# A nanobody meets HPr, mutation by mutation

Let's begin with a lysine. It sits in a loop of our target, the phosphocarrier protein HPr from the Terrabacteria group, where a nanobody packs against it, hydrogen-bonds to its backbone and brings an arginine close by. Every structure and outcome we discuss is computed, with a prediction of the interface standing in for any laboratory measurement.

Here is the target: MEIKIKIIDPIGLHARPASIVVQQASKFKSNIKLIANGKEANLKSIMSIMALGVKTNTEITIIADGNDAKEALEKIKKTMQENKLI

And here is the starting nanobody: DVQLVESGGGLVQPGGSLRLSCAASGFTSSSGLIGWFRQAPGKEREFIGAIFLPIGITYYADSEQGRFTISRDNSKNTLYLQMNSLRPEDTAVYYCAKGSEDGELSFRPEKYDYWGQGTLVTVSS

A model of the two together, with the target as the first chain:
């Protein structure tokens, strides 16, 4: 199950916004991945996300696999919207 | 060998504050994630928050609503849990635990390989 979203934060998905996303993703049992620029990261690992170097105006795909995948994607998207990341 | 030792627990009145310490050894303080958990009588261990050591980023469970703060000293060998506005339901044994080196955050206790023995916090009149 997946969603596609565009990062609008002027700096991109840097440490502070990445930590907000990690915290939300970690609440769910599903495996959750972030795809950007052809590379993959564990959305529950801040080190993994920061290594991707996601910049502003980058389209990312978030993929969740597990019993709570739908709830995970909905909550993560809502959290990112509330924090003006997308 | 990784060792974690909690201290600073005790009896405190409702509305009071307490600072717990987690003395860590046997790993570099620049790697990994340290979580704080608590276990109230008759309940399962509950995630409170965590710190990712390489960059000092902290995470908190929604349930504590900003009452608790995780920090570390300049030597990075000791972690603190500052607890404010304590309530009787905060009564529990408090643990620190070491998670994965890549910093995967988990609220689940089984994702943490090393645990301290715990320190008891009692919040009562």
């Amino acid at each position: 199950m997946e969603i596609k979203i565009k990062i609008i934060d002027p700096i991109g998905l840097h440490a502070r916004p990445a930590s907000i996303v990690v915290q939300q993703a970690s609440k769910f049992k599903s495996n959750i991945k972030l795809i950007a620029n052809g590379k993959e990261a564990n959305l529950k690992s801040i080190m993994s996300i920061m290594a991707l170097g996601v910049k502003t105006n980058t389209e990312i795909t978030i993929i969740a696999d597990g019993n709570d995948a739908k709830e995970a994607l909905e909550k993560i998207k809502k959290t990112m919207q509330e924090n003006k990341l997308i | 060998d990784v060792q974690l030792v909690e201290s600073g627990g005790g009896l405190v009145q409702p509305g009071g504050s307490l600072r717990l310490s987690c003395a860590a050894s046997g790993f570099t303080s620049s790697s990994g994630l340290i979580g704080w958990f608590r276990q109230a009588p008759g309940k399962e261990r509950e995630f409170i928050g965590a710190i990712f050591l390489p960059i000092g980023i902290t995470y908190y469970a929604d349930s504590e609503q900003g009452r608790f703060t995780i920090s570390r000293d300049n030597s990075k060998n000791t972690l603190y849990l500052q607890m404010n506005s304590l309530r009787p339901e905060d009564t529990a044994v408090y643990y620190c635990a070491k998670g994965s080196e890549d910093g995967e955050l988990s609220f689940r206790p089984e994702k943490y390989d090393y645990w301290g023995q715990g320190t008891l916090v009692t919040v009562s009149s």

We number sequentially along each chain, without an antibody scheme, so our lysine is K44. The nanobody's CDR3 reaches from this loop to the helix carrying HPr's V22, Q23, S26 and K27. Its CDR2 touches that helix too, along with HPr's I46 and M47. Each mutant is made from the running best, initially this starting design.

## Y59Q+D102L

Y59, in CDR2, lies against HPr's S19, V22 and Q23, while the backbone of D102, in CDR3, hydrogen-bonds to HPr's S45. With glutamine and leucine in their places, predicted affinity falls. No reliable pose emerges, so we have no new contacts to inspect, and either mutation could be responsible.

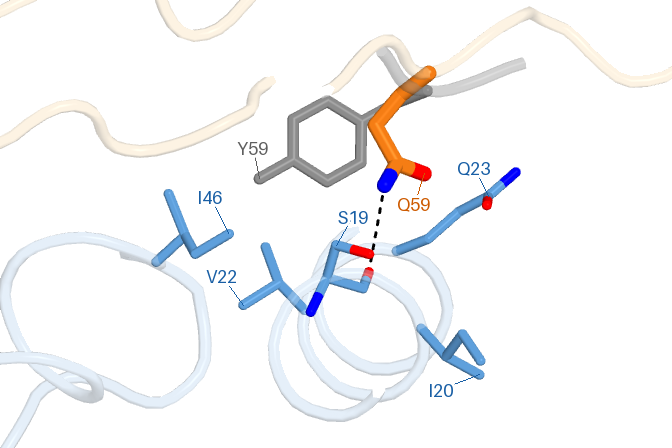
Y59Q near HPr's S19, V22 and Q23, with the old side chain gray, the new one orange and target residues blue. Dashes in these pictures mark polar contacts in a single prediction; the discussion ignores those that don't recur across predictions.

## Y59M+L105Q

Now Y59 becomes methionine, and L105 in CDR3 becomes glutamine. That leucine rests on the target's V22 and S26, and its backbone hydrogen-bonds to S26 and the backbone of K44. This mutant is predicted to bind worse, and its placement is uncertain. Losing nonpolar cover over V22 may matter, but we cannot separate the mutations.

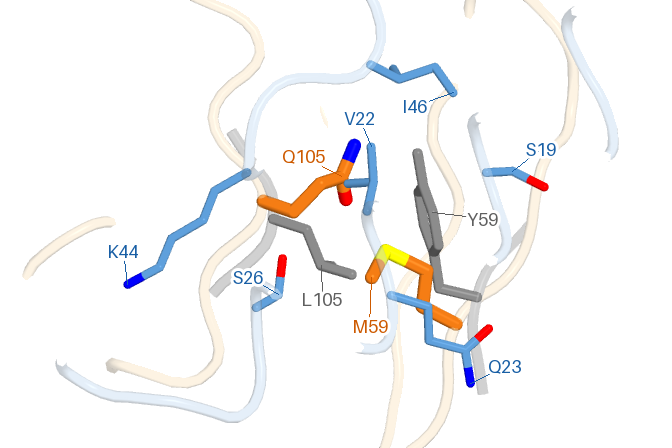
Y59M+L105Q with HPr's S19, V22, Q23, S26 and K44.

## E101R

Here we reverse the charge of E101, a CDR3 residue with no consistent target contact. Predicted affinity stays about the same, and we keep the starting design. The arginine only grazes HPr's M47, probably too lightly to matter.

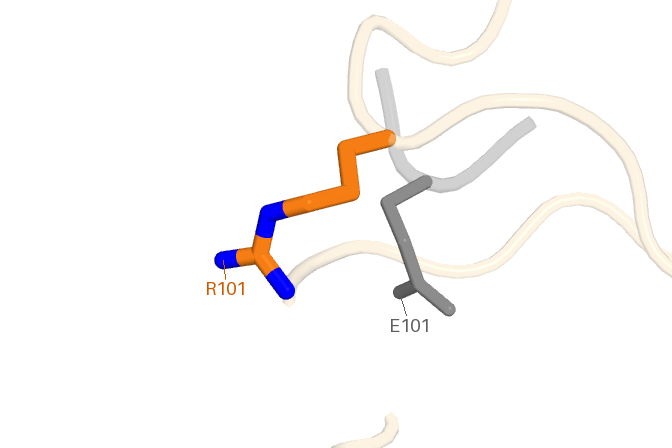
E101R, with no target residue close enough to draw.

## R108F

R108, in CDR3, is the arginine near HPr's K44. What happens if it becomes phenylalanine? The modelled interface improves greatly, and this becomes the running best.

The ring settles against the target's K27, F28 and K29. Next door, the nanobody's F107 gains packing on Q23 and a backbone-to-backbone hydrogen bond with S26. The likely benefit is twofold: repulsion between positive charges goes away, and a nonpolar surface gets covered. Remember that lysine has a long hydrocarbon stem on which a ring can rest.

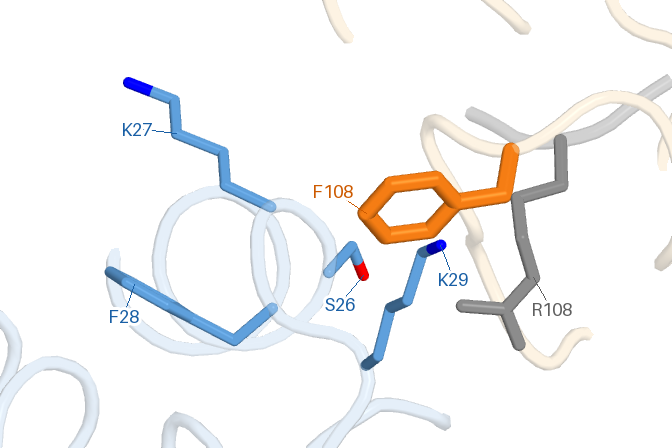
R108F beside HPr's S26, K27, F28 and K29.

## S100K

Carrying F108 forward, we put lysine in place of S100, a CDR3 serine with no lasting hold on HPr. Predicted binding is essentially unchanged. The lysine finds no steady partner either, which may explain the indifference, and serine stays.

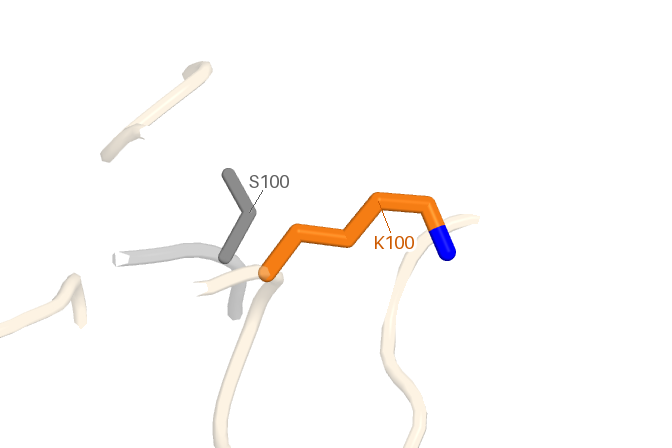
S100K, with no target residue within drawing range.

## Y59V

In the running best, Y59 packs against the target's S19 and V22. Shrink it to valine, and predicted affinity holds level.

Valine touches HPr's Q23, the nanobody's D62 hydrogen-bonds to that same glutamine, and its I55 reaches M47. Meanwhile F52 loses HPr's M47, and D102 loses its bond to S45. The gains and losses seem to cancel, and we keep tyrosine.

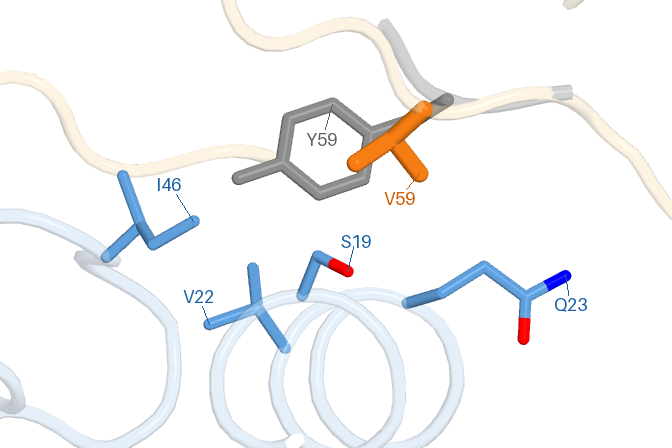
Y59V with HPr's S19, V22, Q23 and I46.

## S106T

S106, in CDR3, only brushes HPr's S26, and threonine adds a methyl group to it. The mutant is predicted to bind far more weakly. Threonine brushes S26 just as serine does, so the contacts don't explain the result. Perhaps the loop needs a very small residue here to hold its shape.

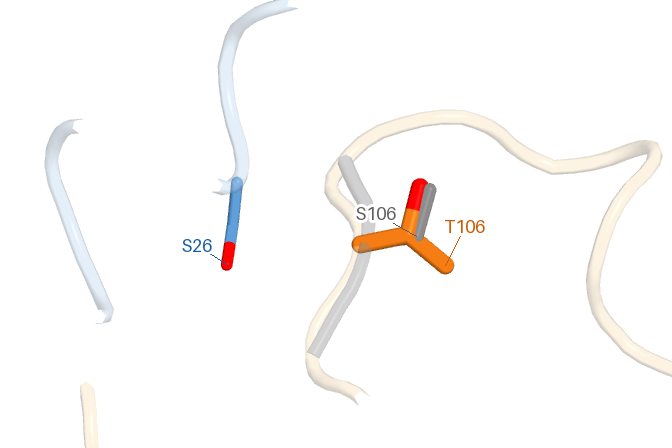
S106T next to HPr's S26.

## S106I+F107Q

This time that serine becomes isoleucine, and its neighbour F107 becomes glutamine. F107 lies against the target's Q23, S26 and K27, with a backbone bond to S26. The pair is predicted to destabilize the complex severely, and no trustworthy pose results. Given the threonine result, bulk at 106 might suffice, though losing the ring could contribute.

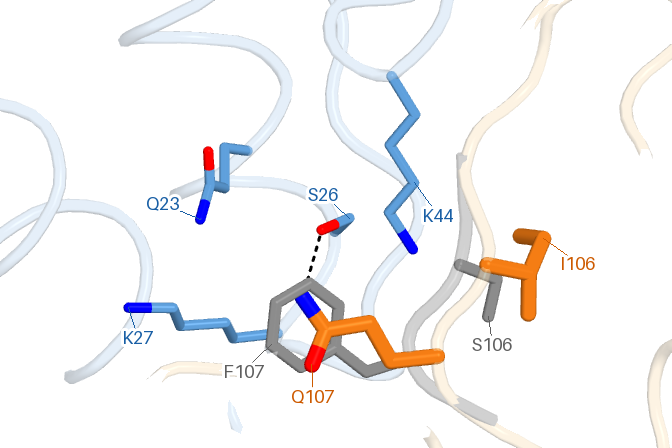
S106I+F107Q among HPr's Q23, S26, K27 and K44.

## S106Q

What about glutamine alone, polar and flexible, in place of the serine that skims HPr's S26? Predicted affinity falls steeply.

Glutamine makes only glancing contact with the target's K44. The nanobody's I57 gains packing on S19, but F107 loses both its packing on Q23 and its backbone bond to S26. Every larger residue tried at 106 fares badly, suggesting that serine's small size supports the loop's conformation.

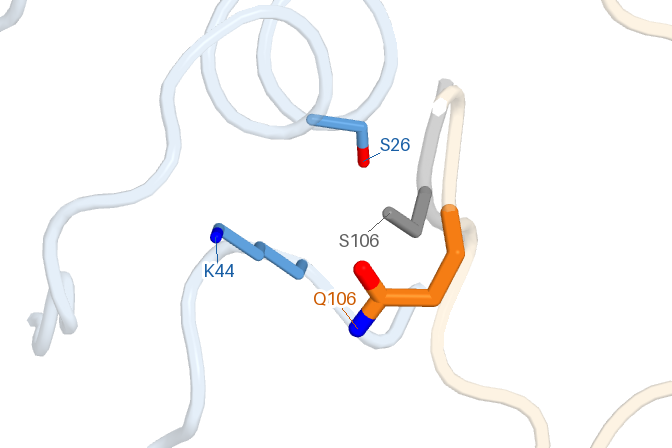
S106Q with HPr's S26 and K44.

## D102N+F108M

D102, whose backbone bonds to HPr's S45, becomes asparagine, while F108, lying on HPr's K27, F28 and K29, becomes methionine. The modelled interface deteriorates. Methionine reaches the same residues as the ring, but asparagine scarcely meets S45. The cost could lie in the lost hydrogen bond, in trading a flat ring for a flexible chain, or in both.

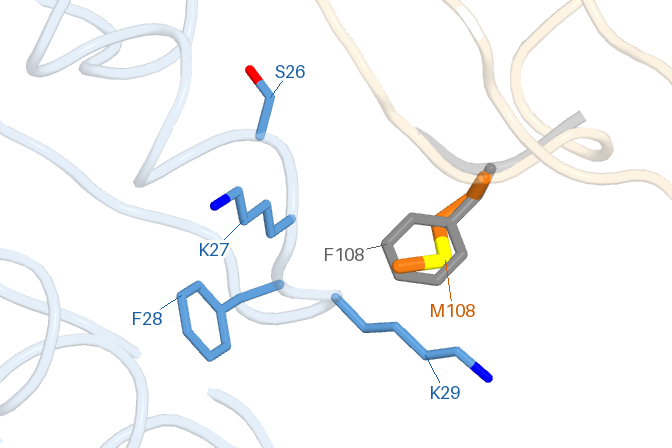
F108M beside HPr's S26, K27, F28 and K29.

## Y59R

We return to the tyrosine over the target's S19 and V22 and make it arginine. This mutant is predicted to bind worse.

Arginine packs against HPr's S19, I20 and Q23 and hydrogen-bonds to Q23. CDR2 rearranges its contacts too: F52 trades the target's M47 for V22, I55 meets I46, and I57 meets A15. New contacts, you see, need not help. Since valine is tolerated here, arginine's charge or length may be the trouble.

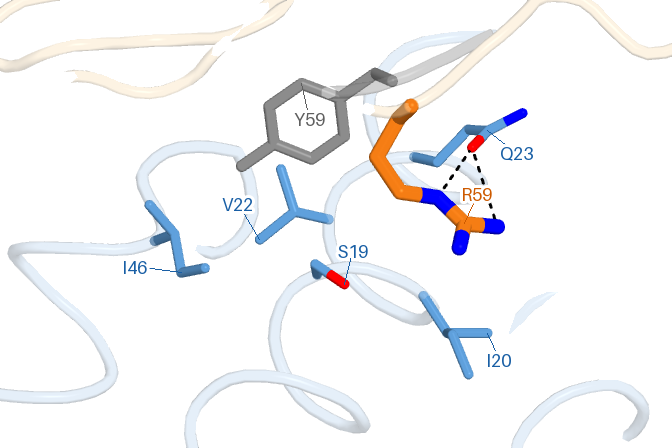
Y59R with HPr's S19, I20, V22, Q23 and I46.

## I55F

I55, in CDR2, just reaches HPr's I46. Enlarge it to phenylalanine, and the modelled interface is about as good as before. Both the ring and the nanobody's P54 now rest on the target's M47, apparently to little benefit, so isoleucine stays.

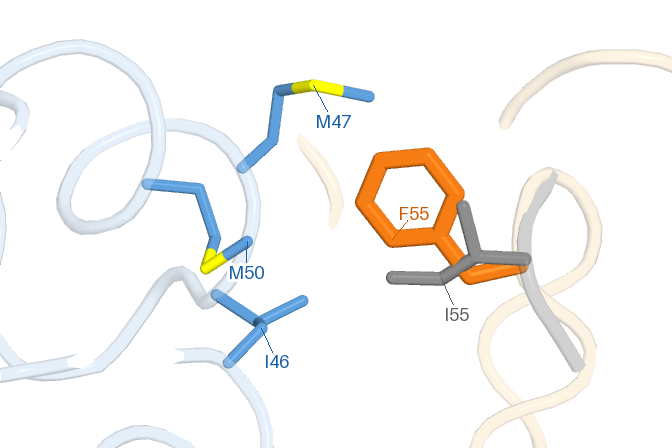
I55F near HPr's I46, M47 and M50.

## F108Y

Next we add a hydroxyl to the ring covering the target's K27, F28 and K29. Predicted affinity falls. Tyrosine keeps that packing and adds a hydrogen bond to the backbone of K27, so the contacts offer no clear reason. Possibly the bond does not always repay the cost of taking a hydroxyl out of water.

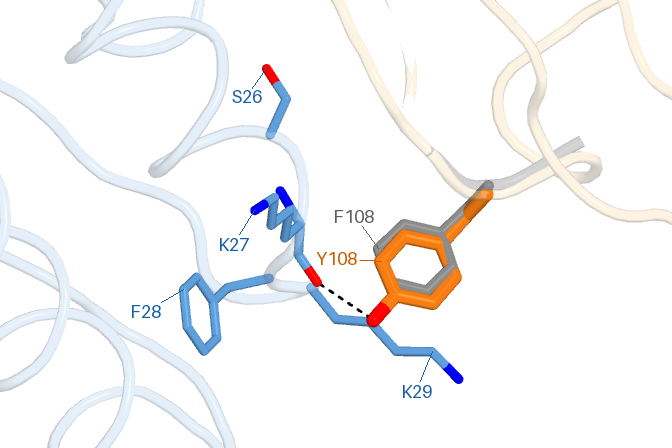
F108Y against HPr's S26, K27, F28 and K29.

## L105D+F108T

Here aspartate replaces the leucine on HPr's V22 and S26, and threonine replaces the ring on K27, F28 and K29. The mutant is predicted to bind far worse, with no dependable pose. Stripping nonpolar bulk from both patches is the likely cause, though we cannot apportion the loss.

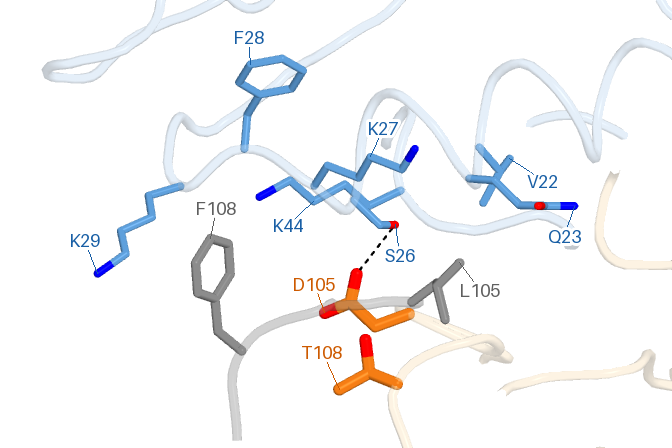
L105D+F108T with HPr's V22, S26, K27, F28, K29 and K44.

## E101R+F107V

E101, still without a steady partner, becomes arginine. Alongside it, valine replaces F107, which touches the target's Q23, S26 and K27. The pair is predicted to bind more tightly, and both mutations join the running best.

Valine gives up Q23 but keeps the packing on S26 and K27 and the backbone bond to S26. Arginine has no stable contact, and L105 loses its own bond to S26, so the contacts don't account for the gain. E101R alone is neutral in the starting design, which points toward valine, but the background differs and neither mutation can claim the credit.

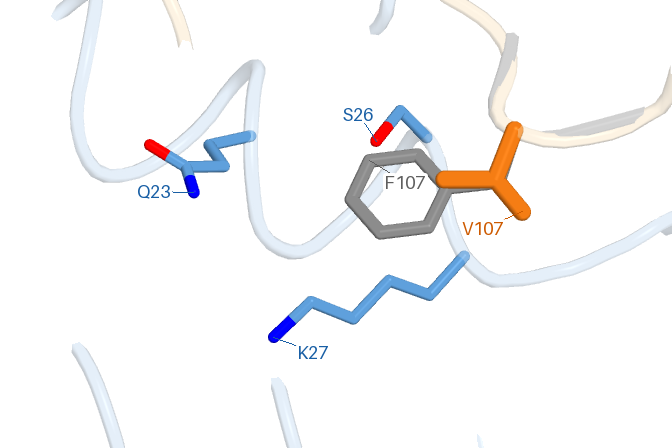
F107V beside HPr's Q23, S26 and K27.

## G99I

G99, near the start of CDR3, has no side chain and no regular contact with HPr. Isoleucine here is predicted to stabilize the complex, and we carry it forward.

It makes no steady target contact itself. However, the nanobody's K111 now hydrogen-bonds to the backbone of HPr's K29, while also approaching the like charge of K44. Replacing a flexible glycine plausibly steadies the loop in a useful shape.

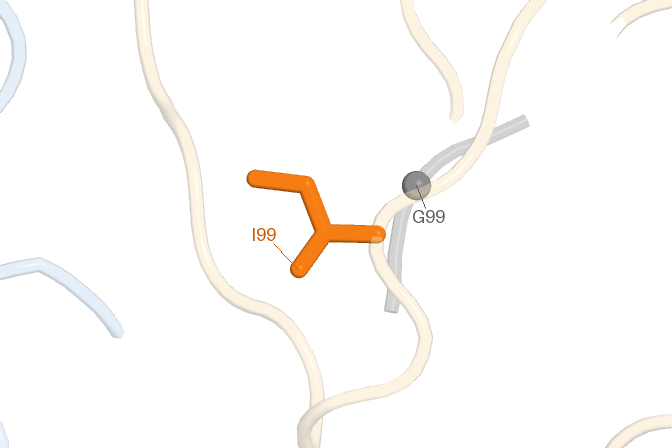
G99I, with no target residue near enough to show.

## I57V

I57, in CDR2, now leans on the target's I46, and valine trims it by a carbon. Predicted affinity hardly moves. Valine still reaches I46, so that carbon seems dispensable, and the running best stays as it is.

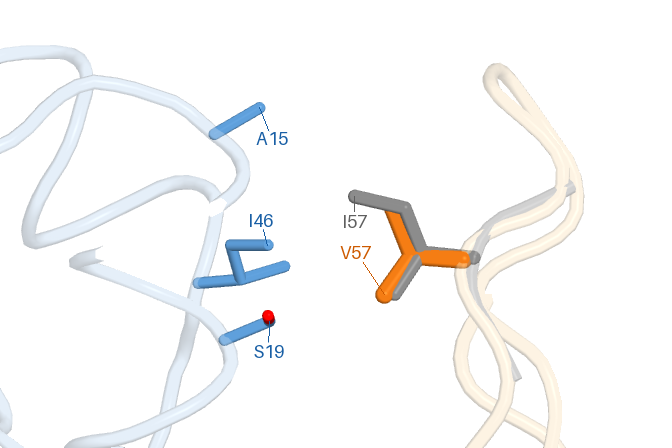
I57V with HPr's A15, S19 and I46.

## S30I

Over in CDR1, S30 sits against HPr's M47. We swap it for isoleucine, and the modelled interface deteriorates sharply.

Isoleucine holds no steady contact, and the nanobody's K111 loses both its bond to the target's K29 and its proximity to K44. Although methionine is a nonpolar neighbour, the branched side chain may not fit beside it, shifting the whole pose.

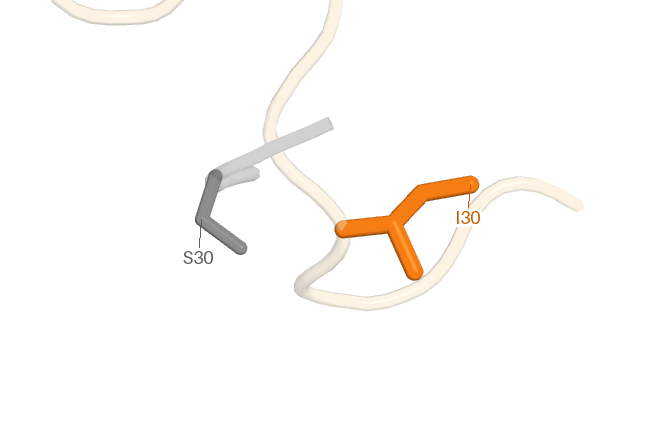
S30I, with the old binder laid onto the new pose and no target residue close enough to draw.

## F108Y, with I99, R101 and V107 present

F108 still covers HPr's K27, F28 and K29, and we try tyrosine in the altered loop. This time predicted binding is about the same, and phenylalanine stays. Tyrosine again keeps the packing and bonds to the backbone of K27. Its contacts don't explain why the outcome differs, so the surrounding loop presumably matters.

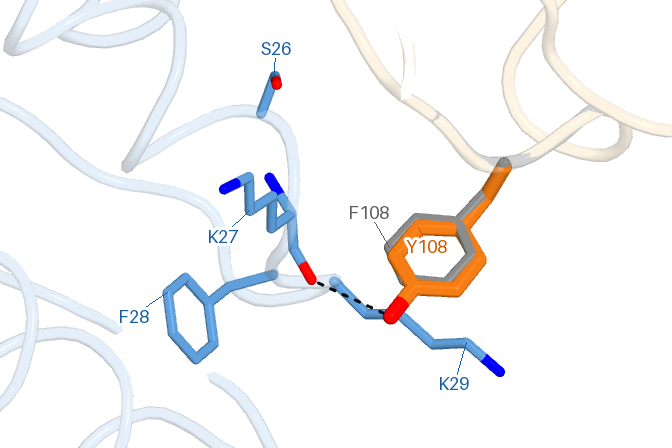
F108Y with HPr's S26, K27, F28 and K29.

## G99I+E101R+F107V+R108F

These mutations together give the overall best design, which is predicted to bind far better than the start and has a confidently modelled interface.

Here is its sequence: DVQLVESGGGLVQPGGSLRLSCAASGFTSSSGLIGWFRQAPGKEREFIGAIFLPIGITYYADSEQGRFTISRDNSKNTLYLQMNSLRPEDTAVYYCAKISRDGELSVFPEKYDYWGQGTLVTVSS

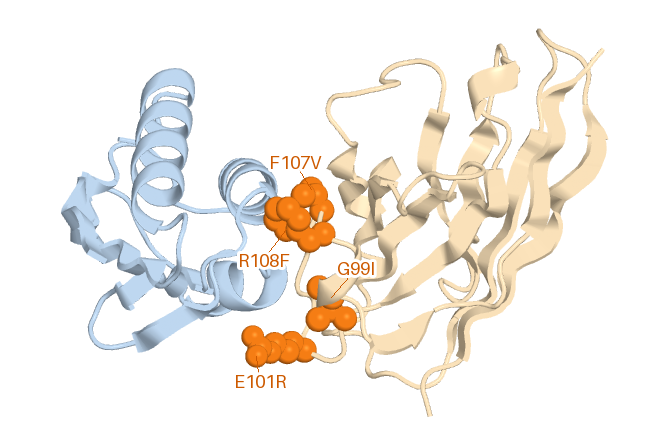
The whole final complex, with HPr pale blue, the nanobody pale orange and the side chains that differ from the start as orange spheres.

So what does HPr want from a binder? The predictions favor a CDR3 that lays nonpolar side chains along the target from V22 to K29: leucine at 105, valine or phenylalanine at 107 and, most clearly, phenylalanine at 108, where tyrosine at best breaks even. Polar contacts frame that patch. The binder's backbone bonds to HPr's Q23, S26, K44 and S45, its E104 bonds to N42, and its acidic D62 and E110 pair with K27 and K29.

In CDR2, the favored design covers the target's I46 and M47 with nonpolar residues at 52 and 57, and keeps an uncharged tyrosine at 59, where valine also serves. The predictions also prefer isoleucine to glycine at 99, although it has no steady contact of its own.

They argue against arginine at 59 or 108 and, less certainly, against polar replacements for L105, which are only tried in pairs. And they strongly favor leaving the binder's serines at 30 and 106 small.